Engineer: The target is a putative restriction endonuclease domain-containing protein from Cytophagia.

Target sequence: MTMVKPISSVKWTYERLLQELPSESRYEIRNFNLIGMPAPTIEHQQIVGLIYRLLFQFTFQNQLGEVFISPLDVVFDKGNVCEPDVIFVAKENKQIIGRRNISGSPDLVVEVVSKGSVVRDYIEKKNDYENFGVKEYWLIDPLNETIIVYALENNKYSIFSAVEEQGIAKSKLLDGFELAFEEVFVSE

Starting nanobody, numbered sequentially along the chain: QVQLQESGGGLVQAGGSLRLSCAASERTEYIYAAGWFRQAPGREREFLAQISDKDGSTYYAESVKDRTTISRDNAKNTVYLEMNNLNADDTGIYFCAAVFKSKDRPPSFKIYWGQGTQVTVSS

A model of the two together, with the target as the first chain:
């Protein structure tokens, strides 16, 4: 975003991003618009790391697929590219895993909300993941201390599991995968 | 049942300013965050600004942050967008959106969009 001031009408594609921006830059693309990504806080990284470890352990032990942690580009199409905090690709969907990115819709994504991302995570990314067919979306919100699990049914997201204050959030896609409120939001 | 209605659009001269309003039809005790978006002709909708209900913090798209202010008036259930130094690229339909969090258990989140207001910047 800040490095590109060429023109508000110029479309950004994934090819253009790769050609024109530094390889270490953190950008997303939504409907051909470049979106800058600020550096995460320590708390954000700690939560992302925890979710990655738990999801990886569960999926590895049960031979269900591959788990990735940001930064990693998920390319839905040439004008829509995001970097979800945690990504799961089922073994049956492994063909979308490329050498440098995920090209297609992951089966499960996780976003950990930050102060600047509420509208993006609750409105834009929820809509986009639904529209691109991501089967499950975990929205982990340390600002509210909530976990919402959206599951795709008939091409629409509905809340499958949710916790606030206490309880256990459950995956629909990954039967038996759970995340306790206290694991995420209560620290020692 | 919540309806959002934008107002304040119209024709503006380049270099001028706009002030848009987004009014909610009902009491909005459960608004978690509100945002402004715009859609230029032939383009998709893009994010402009967000205001959080919890602490009133604001966040802006990098392309507009130096000339844009989002604010709210809770007594009027209204969110405002001010933008200065307009140019032709600012022409488009401006939308507000809000994220509502229910008090139900488990909580639900609902998203409401306004119908949009046209802003046209003449050169």

Analyst: All structures and shifts in binding discussed here are computed, and no measurement confirms them.

Engineer: What does Y32→I + Y59→H + K101→Y do to the nanobody?

Analyst: It ranks far lower than the start, which stays the reference. Originally, Y32 in CDR1 lies against the target's V118, Y122, D141 and N144, hydrogen bonding to the last two. Y59 in CDR2 rests on target K115 and G116, and K101 in CDR3 forms a salt bridge with target E164. The new design has no reliable placement, so the loss cannot be assigned to one swap.

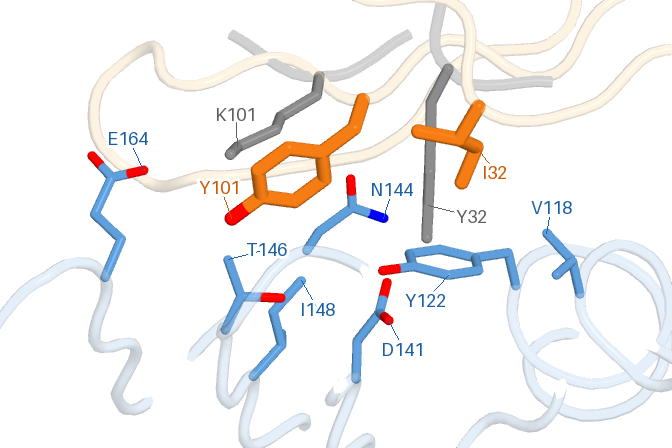
Y32→I and K101→Y near target V118, Y122, D141, N144 and E164, with old side chains gray, new ones orange and target residues blue. The close-ups each come from a single predicted structure, whose polar contacts are dashed; a bond that most other predictions lack is treated as absent in the text.

Engineer: How does K101→R fare?

Analyst: It is predicted to bind much worse. Arginine keeps the salt bridge to target E164 and adds contact with N144, so the contacts do not explain the drop. Positive charge alone is evidently not enough.

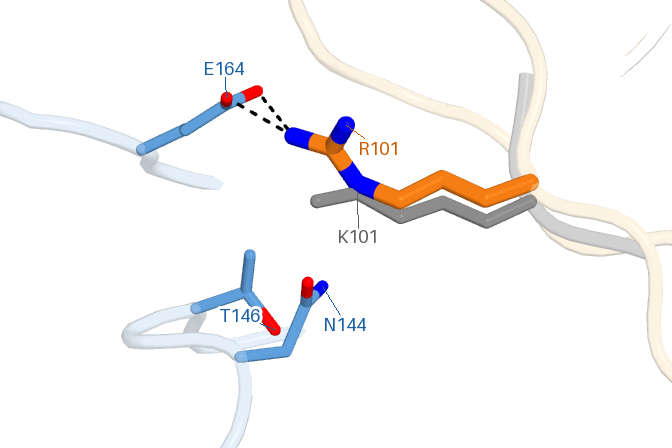
K101→R beside target N144, T146 and E164.

Engineer: And F109→L, also in CDR3?

Analyst: That is predicted to be very damaging. Phenylalanine spans the target's Y122 and I148, while leucine reaches only Y122. Some contacts appear elsewhere, but the binder's R43 and K54 lose hydrogen bonds, and its P106 leaves target A162. Leucine probably covers this hydrophobic patch less well than a broad, flat ring.

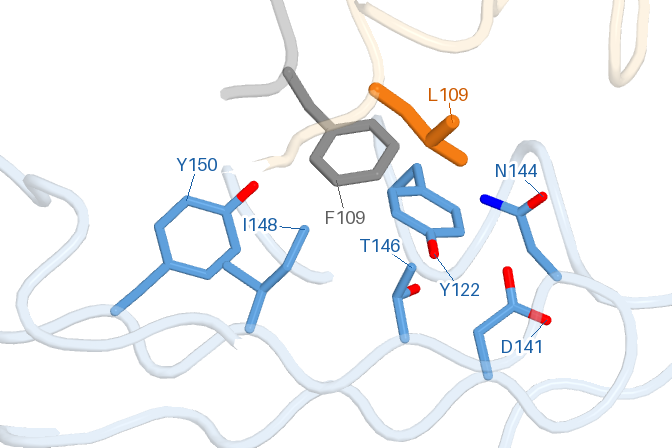
F109→L among target Y122, N144, T146 and I148.

Engineer: What about K101→Y alone?

Analyst: It is far inferior by the score. Tyrosine has no positive charge to pair with target E164, and the model finds no dependable arrangement for the complex. This swap suffices for a large loss even without the changes at 32 and 59. Since arginine also fares poorly, the site may need lysine's slender shape along with its charge.

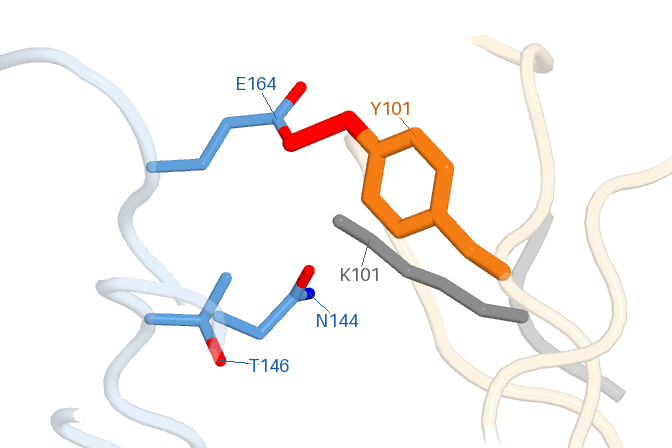
K101→Y near target N144, T146 and E164.

Engineer: Next is K54→R + Y59→F + F109→W.

Analyst: The design ranks much lower. In CDR2, R54 keeps lysine's hydrogen bond to the backbone of target L143, and F59 stays on G116 while trading K115 for P38. W109 holds target Y122 and I148 and adds N144 and T146. Elsewhere, the binder's framework gains contacts with I123 and E124, though its R43 loses a hydrogen bond to N33. Wider contact does not guarantee a better prediction, and no one swap can be blamed.

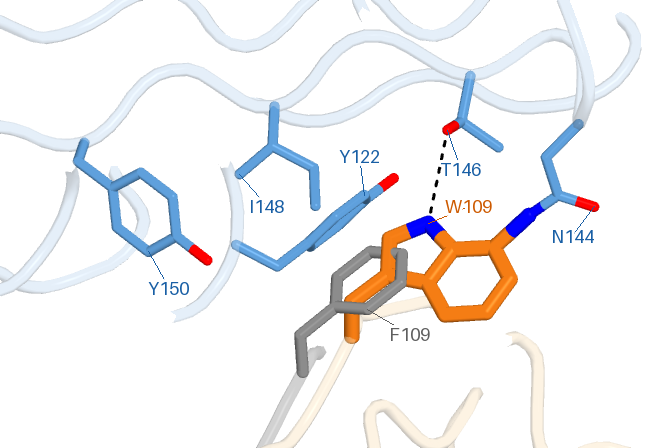
F109→W beside target Y122, N144, T146 and I148.

Engineer: What happens with P107→V in CDR3?

Analyst: It is predicted to bind much better and becomes the reference. Proline touches target E164, and valine keeps that contact while reaching T146 on a target strand. The binder's F109 gains N144 and its Y32 gains L143, although Q50 stops resting on V118 and P106 leaves A162. A branched side chain without proline's backbone constraint may let the loop settle more closely against the target.

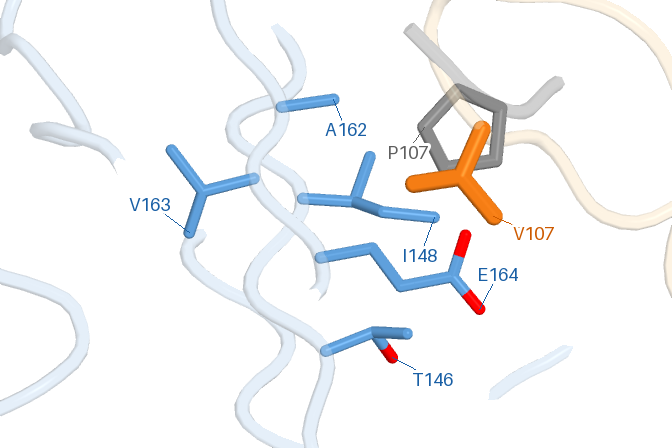
P107→V near target T146, A162 and E164.

Engineer: With V107 in place, what does I111→V do?

Analyst: This swap is predicted to be advantageous, and it joins the reference. Both side chains at this CDR3 position sit against I123 on a target helix. Valine is a carbon smaller and might fit more comfortably, but the unchanged contacts offer no explanation.

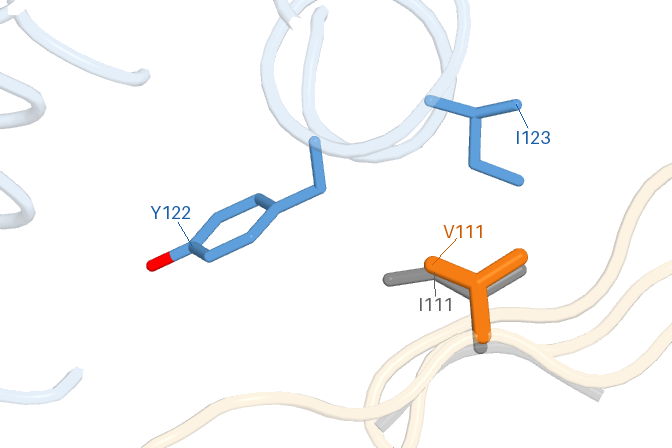
I111→V beside target Y122 and I123.

Engineer: How does F109→L behave in this background?

Analyst: It ranks far below the reference. Phenylalanine now covers the target's Y122, N144, T146 and I148, of which leucine retains only Y122. The binder's Y32 also loses its hydrogen bond to N144. The same outcome in both backgrounds suggests that the ring's reach from helix to strand matters.

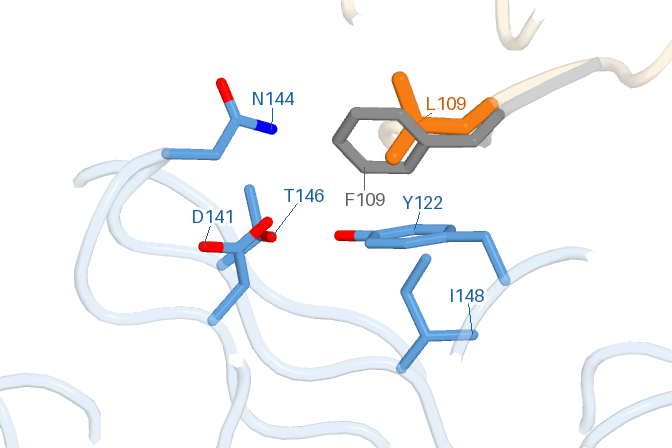
F109→L near target Y122, N144, T146 and I148.

Engineer: And the neighboring swap, S108→L?

Analyst: The predicted binding is much worse. Serine only grazes the target's I148 and I159, and leucine brushes I159 alone. A hydrophobic side chain looks like a natural partner for isoleucines, yet it builds no substantial contact. So small a change in contacts leaves the size of the loss unexplained.

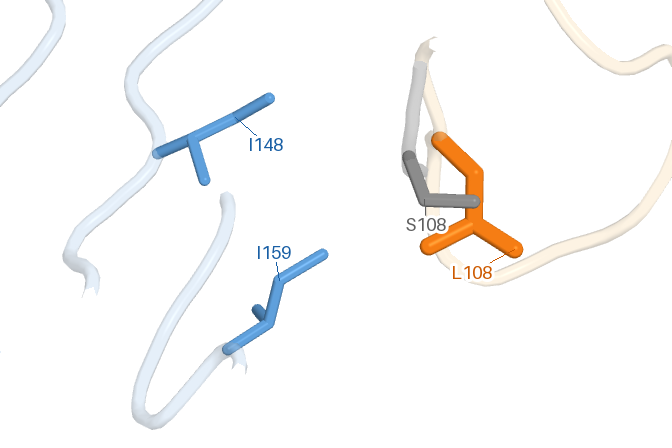
S108→L near target I148 and I159.

Engineer: What comes of D55→N in CDR2?

Analyst: It is inferior by the score. Aspartate forms a salt bridge with target K115, whereas asparagine, similar in shape but neutral, has no lasting target contact. The binder's K101 gains a hydrogen bond to N144, while Y32 loses its own and leaves L143, and R43 loses its bond to N33. The missing charge pair is the likeliest cause.

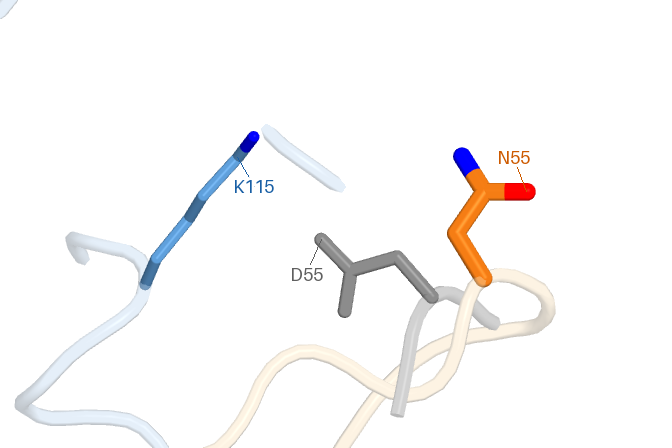
D55→N beside target K115.

Engineer: Now take Y30→Q + G35→S + S108→Y.

Analyst: Together they are predicted to be severely damaging. In the reference, CDR1's Y30 makes no persistent target contact, G35 just skims target V119, and S108 lightly touches I148 and I159. After the swaps, the nanobody cannot be placed with confidence. Positions with little contact may still shape the loops, but the responsible swap is unknown.

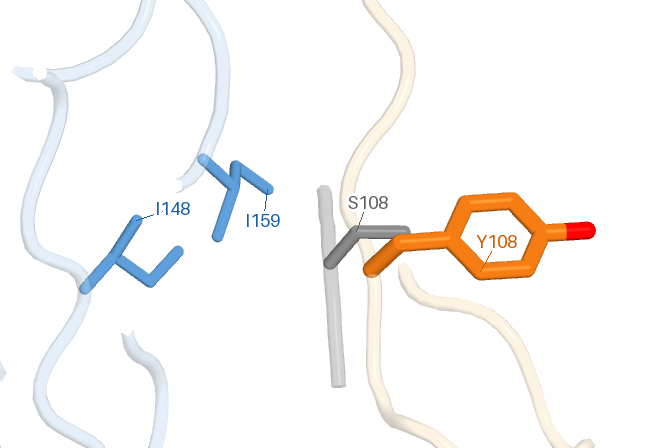
S108→Y near target I148 and I159.

Engineer: What about A33→V + A34→V + S52→L?

Analyst: This design is predicted to bind better, and all three swaps enter the reference. In CDR1, V33 extends alanine's contact with target V118 to V119, while V34 gives up alanine's faint touch on V119. In CDR2, serine has no stable partner, but L52 lies against target K115 and V118. The binder's Y59 leaves K115, gaining P38 and a hydrogen bond to the G36 backbone, and its R45 loses a backbone hydrogen bond to target R30. Fuller hydrophobic cover of the target's valines plausibly helps, though no swap is isolated.

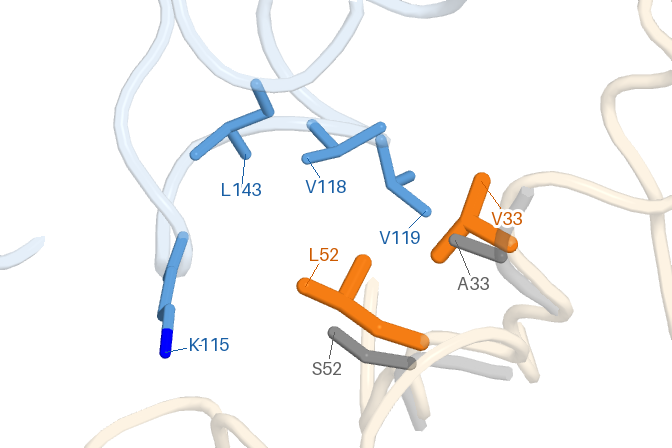
A33→V and S52→L around target K115, V118 and V119.

Engineer: From there, what does Y59→M do?

Analyst: It ranks about level, so the reference keeps tyrosine. Methionine still touches target G116 but loses P38 and the hydrogen bond to the G36 backbone. Those newly acquired contacts apparently contribute little, or methionine compensates in a way the contacts do not show.

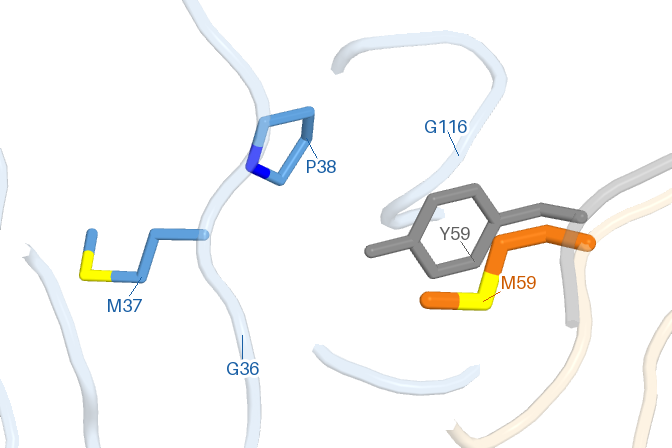
Y59→M near target G36, P38 and G116.

Engineer: And S57→Y, in the same loop?

Analyst: It is predicted to be tolerated, with no clear gain, and is not carried forward. Serine only brushes target K115, while tyrosine rests against it. There seems to be room for a ring, but more contact with that flexible lysine brings no evident benefit.

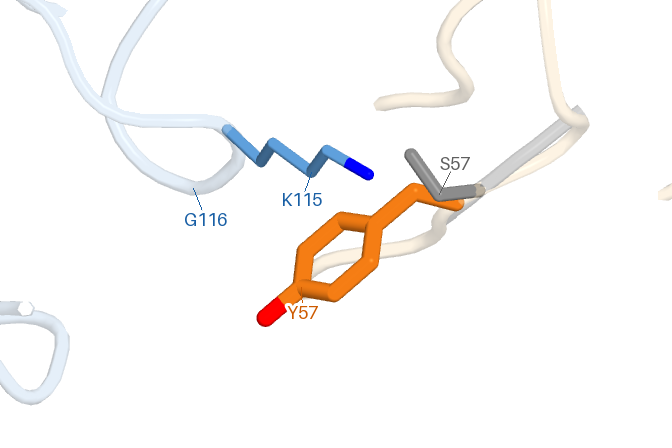
S57→Y beside target K115 and G116.

Engineer: How does Q50→N compare?

Analyst: It is predicted to bind worse. This CDR2 glutamine hydrogen bonds to the backbone of target K115, V118 and V119, where a loop runs into a helix. Asparagine still touches V119 but makes none of those bonds, and the binder's Y59 loses P38. The amide is the same, so being one methylene shorter probably leaves it out of reach.

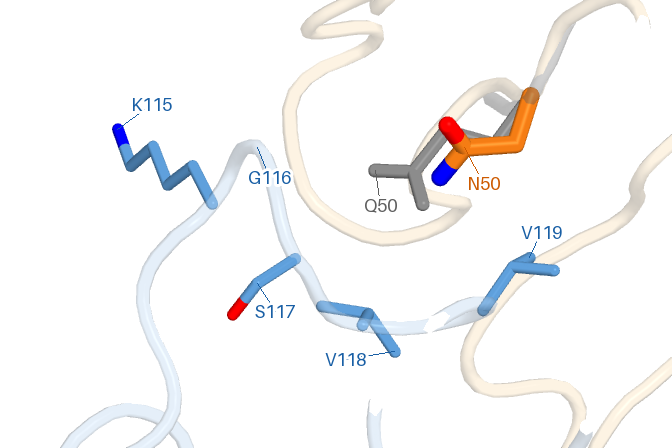
Q50→N beside the target stretch from K115 to V119.

Engineer: What is the effect of Y32→F?

Analyst: The ranking is essentially unchanged, and tyrosine stays. Without the hydroxyl, the hydrogen bonds to target D141 and N144 disappear, yet the ring still sits against V118, Y122, L143 and N144. The binder's Y59 also slips off P38. The ring seems to matter more than those bonds, perhaps because polar groups can bond to water instead.

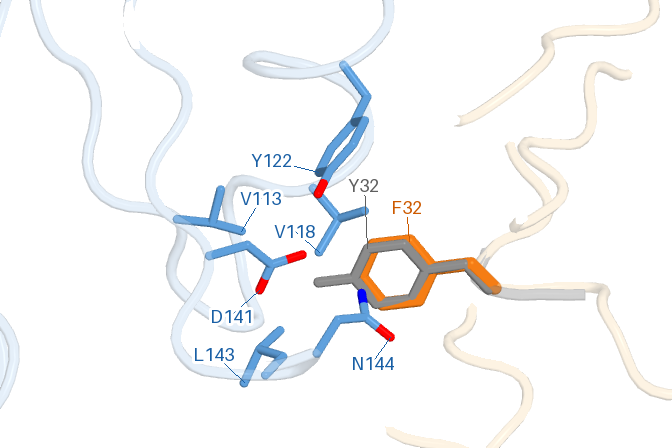
Y32→F among target V118, Y122, D141, L143 and N144.

Engineer: What about Y32→K + A97→G + F109→Y?

Analyst: That design ranks far lower. The swaps replace the ring lying on target V118, Y122 and L143 with a charged chain, remove a CDR3 methyl that grazes I123, and add a hydroxyl to the ring beside I148. No trustworthy complex emerges. Disturbing both aromatic contacts with target Y122 could be costly, but the effects cannot be separated.

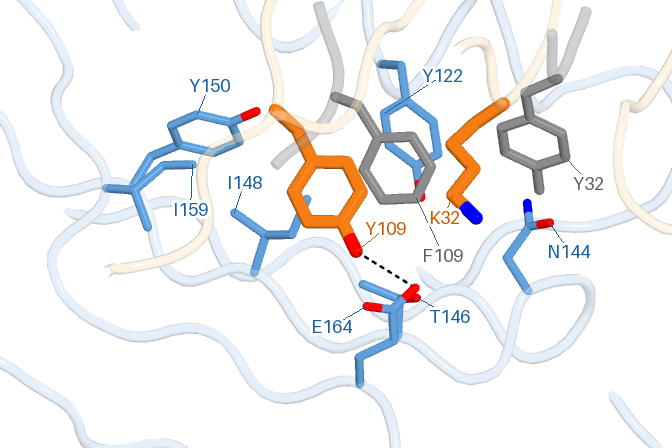
F109→Y and Y32→K near target Y122, N144, T146 and I148.

Engineer: And S108→H?

Analyst: It is predicted to bind about equally well, so the reference keeps serine. Histidine, like serine, makes only glancing contact with target I148 and I159. Size alone therefore cannot explain leucine's poor result. This position may prefer a polar side chain.

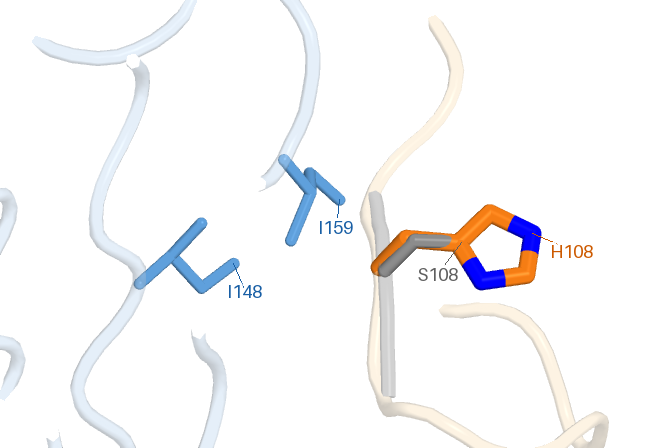
S108→H near target I148 and I159.

Engineer: Which design is best overall?

Analyst: The one carrying A33→V + A34→V + S52→L + P107→V + I111→V. It ranks far above the start, and its interface is modelled with confidence.

Final sequence: QVQLQESGGGLVQAGGSLRLSCAASERTEYIYVVGWFRQAPGREREFLAQILDKDGSTYYAESVKDRTTISRDNAKNTVYLEMNNLNADDTGIYFCAAVFKSKDRPVSFKVYWGQGTQVTVSS

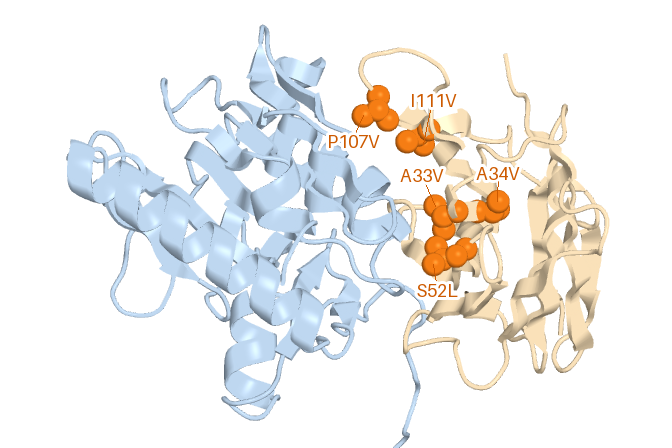
The whole final complex, with the target pale blue, the binder pale orange and side chains that differ from the start as orange spheres.

Engineer: What does this target want from a binder?

Analyst: The predictions favor hydrophobic cover of the target helix carrying V118, V119, Y122 and I123. The binder supplies an aromatic ring at 32, either tyrosine or phenylalanine, and phenylalanine at 109, reaching over to T146 and I148. Valine is favored at 107 and 111, and V33, V34 and L52 are favored as a group. The binder's F37, F47, V99 and W113 also line this helix, though their importance is untested.

The favored polar partners are specific: binder Q50 for the target backbone at K115, V118 and V119, D55 for target K115, and K101 for target E164. Binder positions 57 and 59 appear more forgiving. The predictions argue against shortening Q50, neutralizing D55, replacing K101 with arginine or tyrosine, and placing leucine at 108 or 109.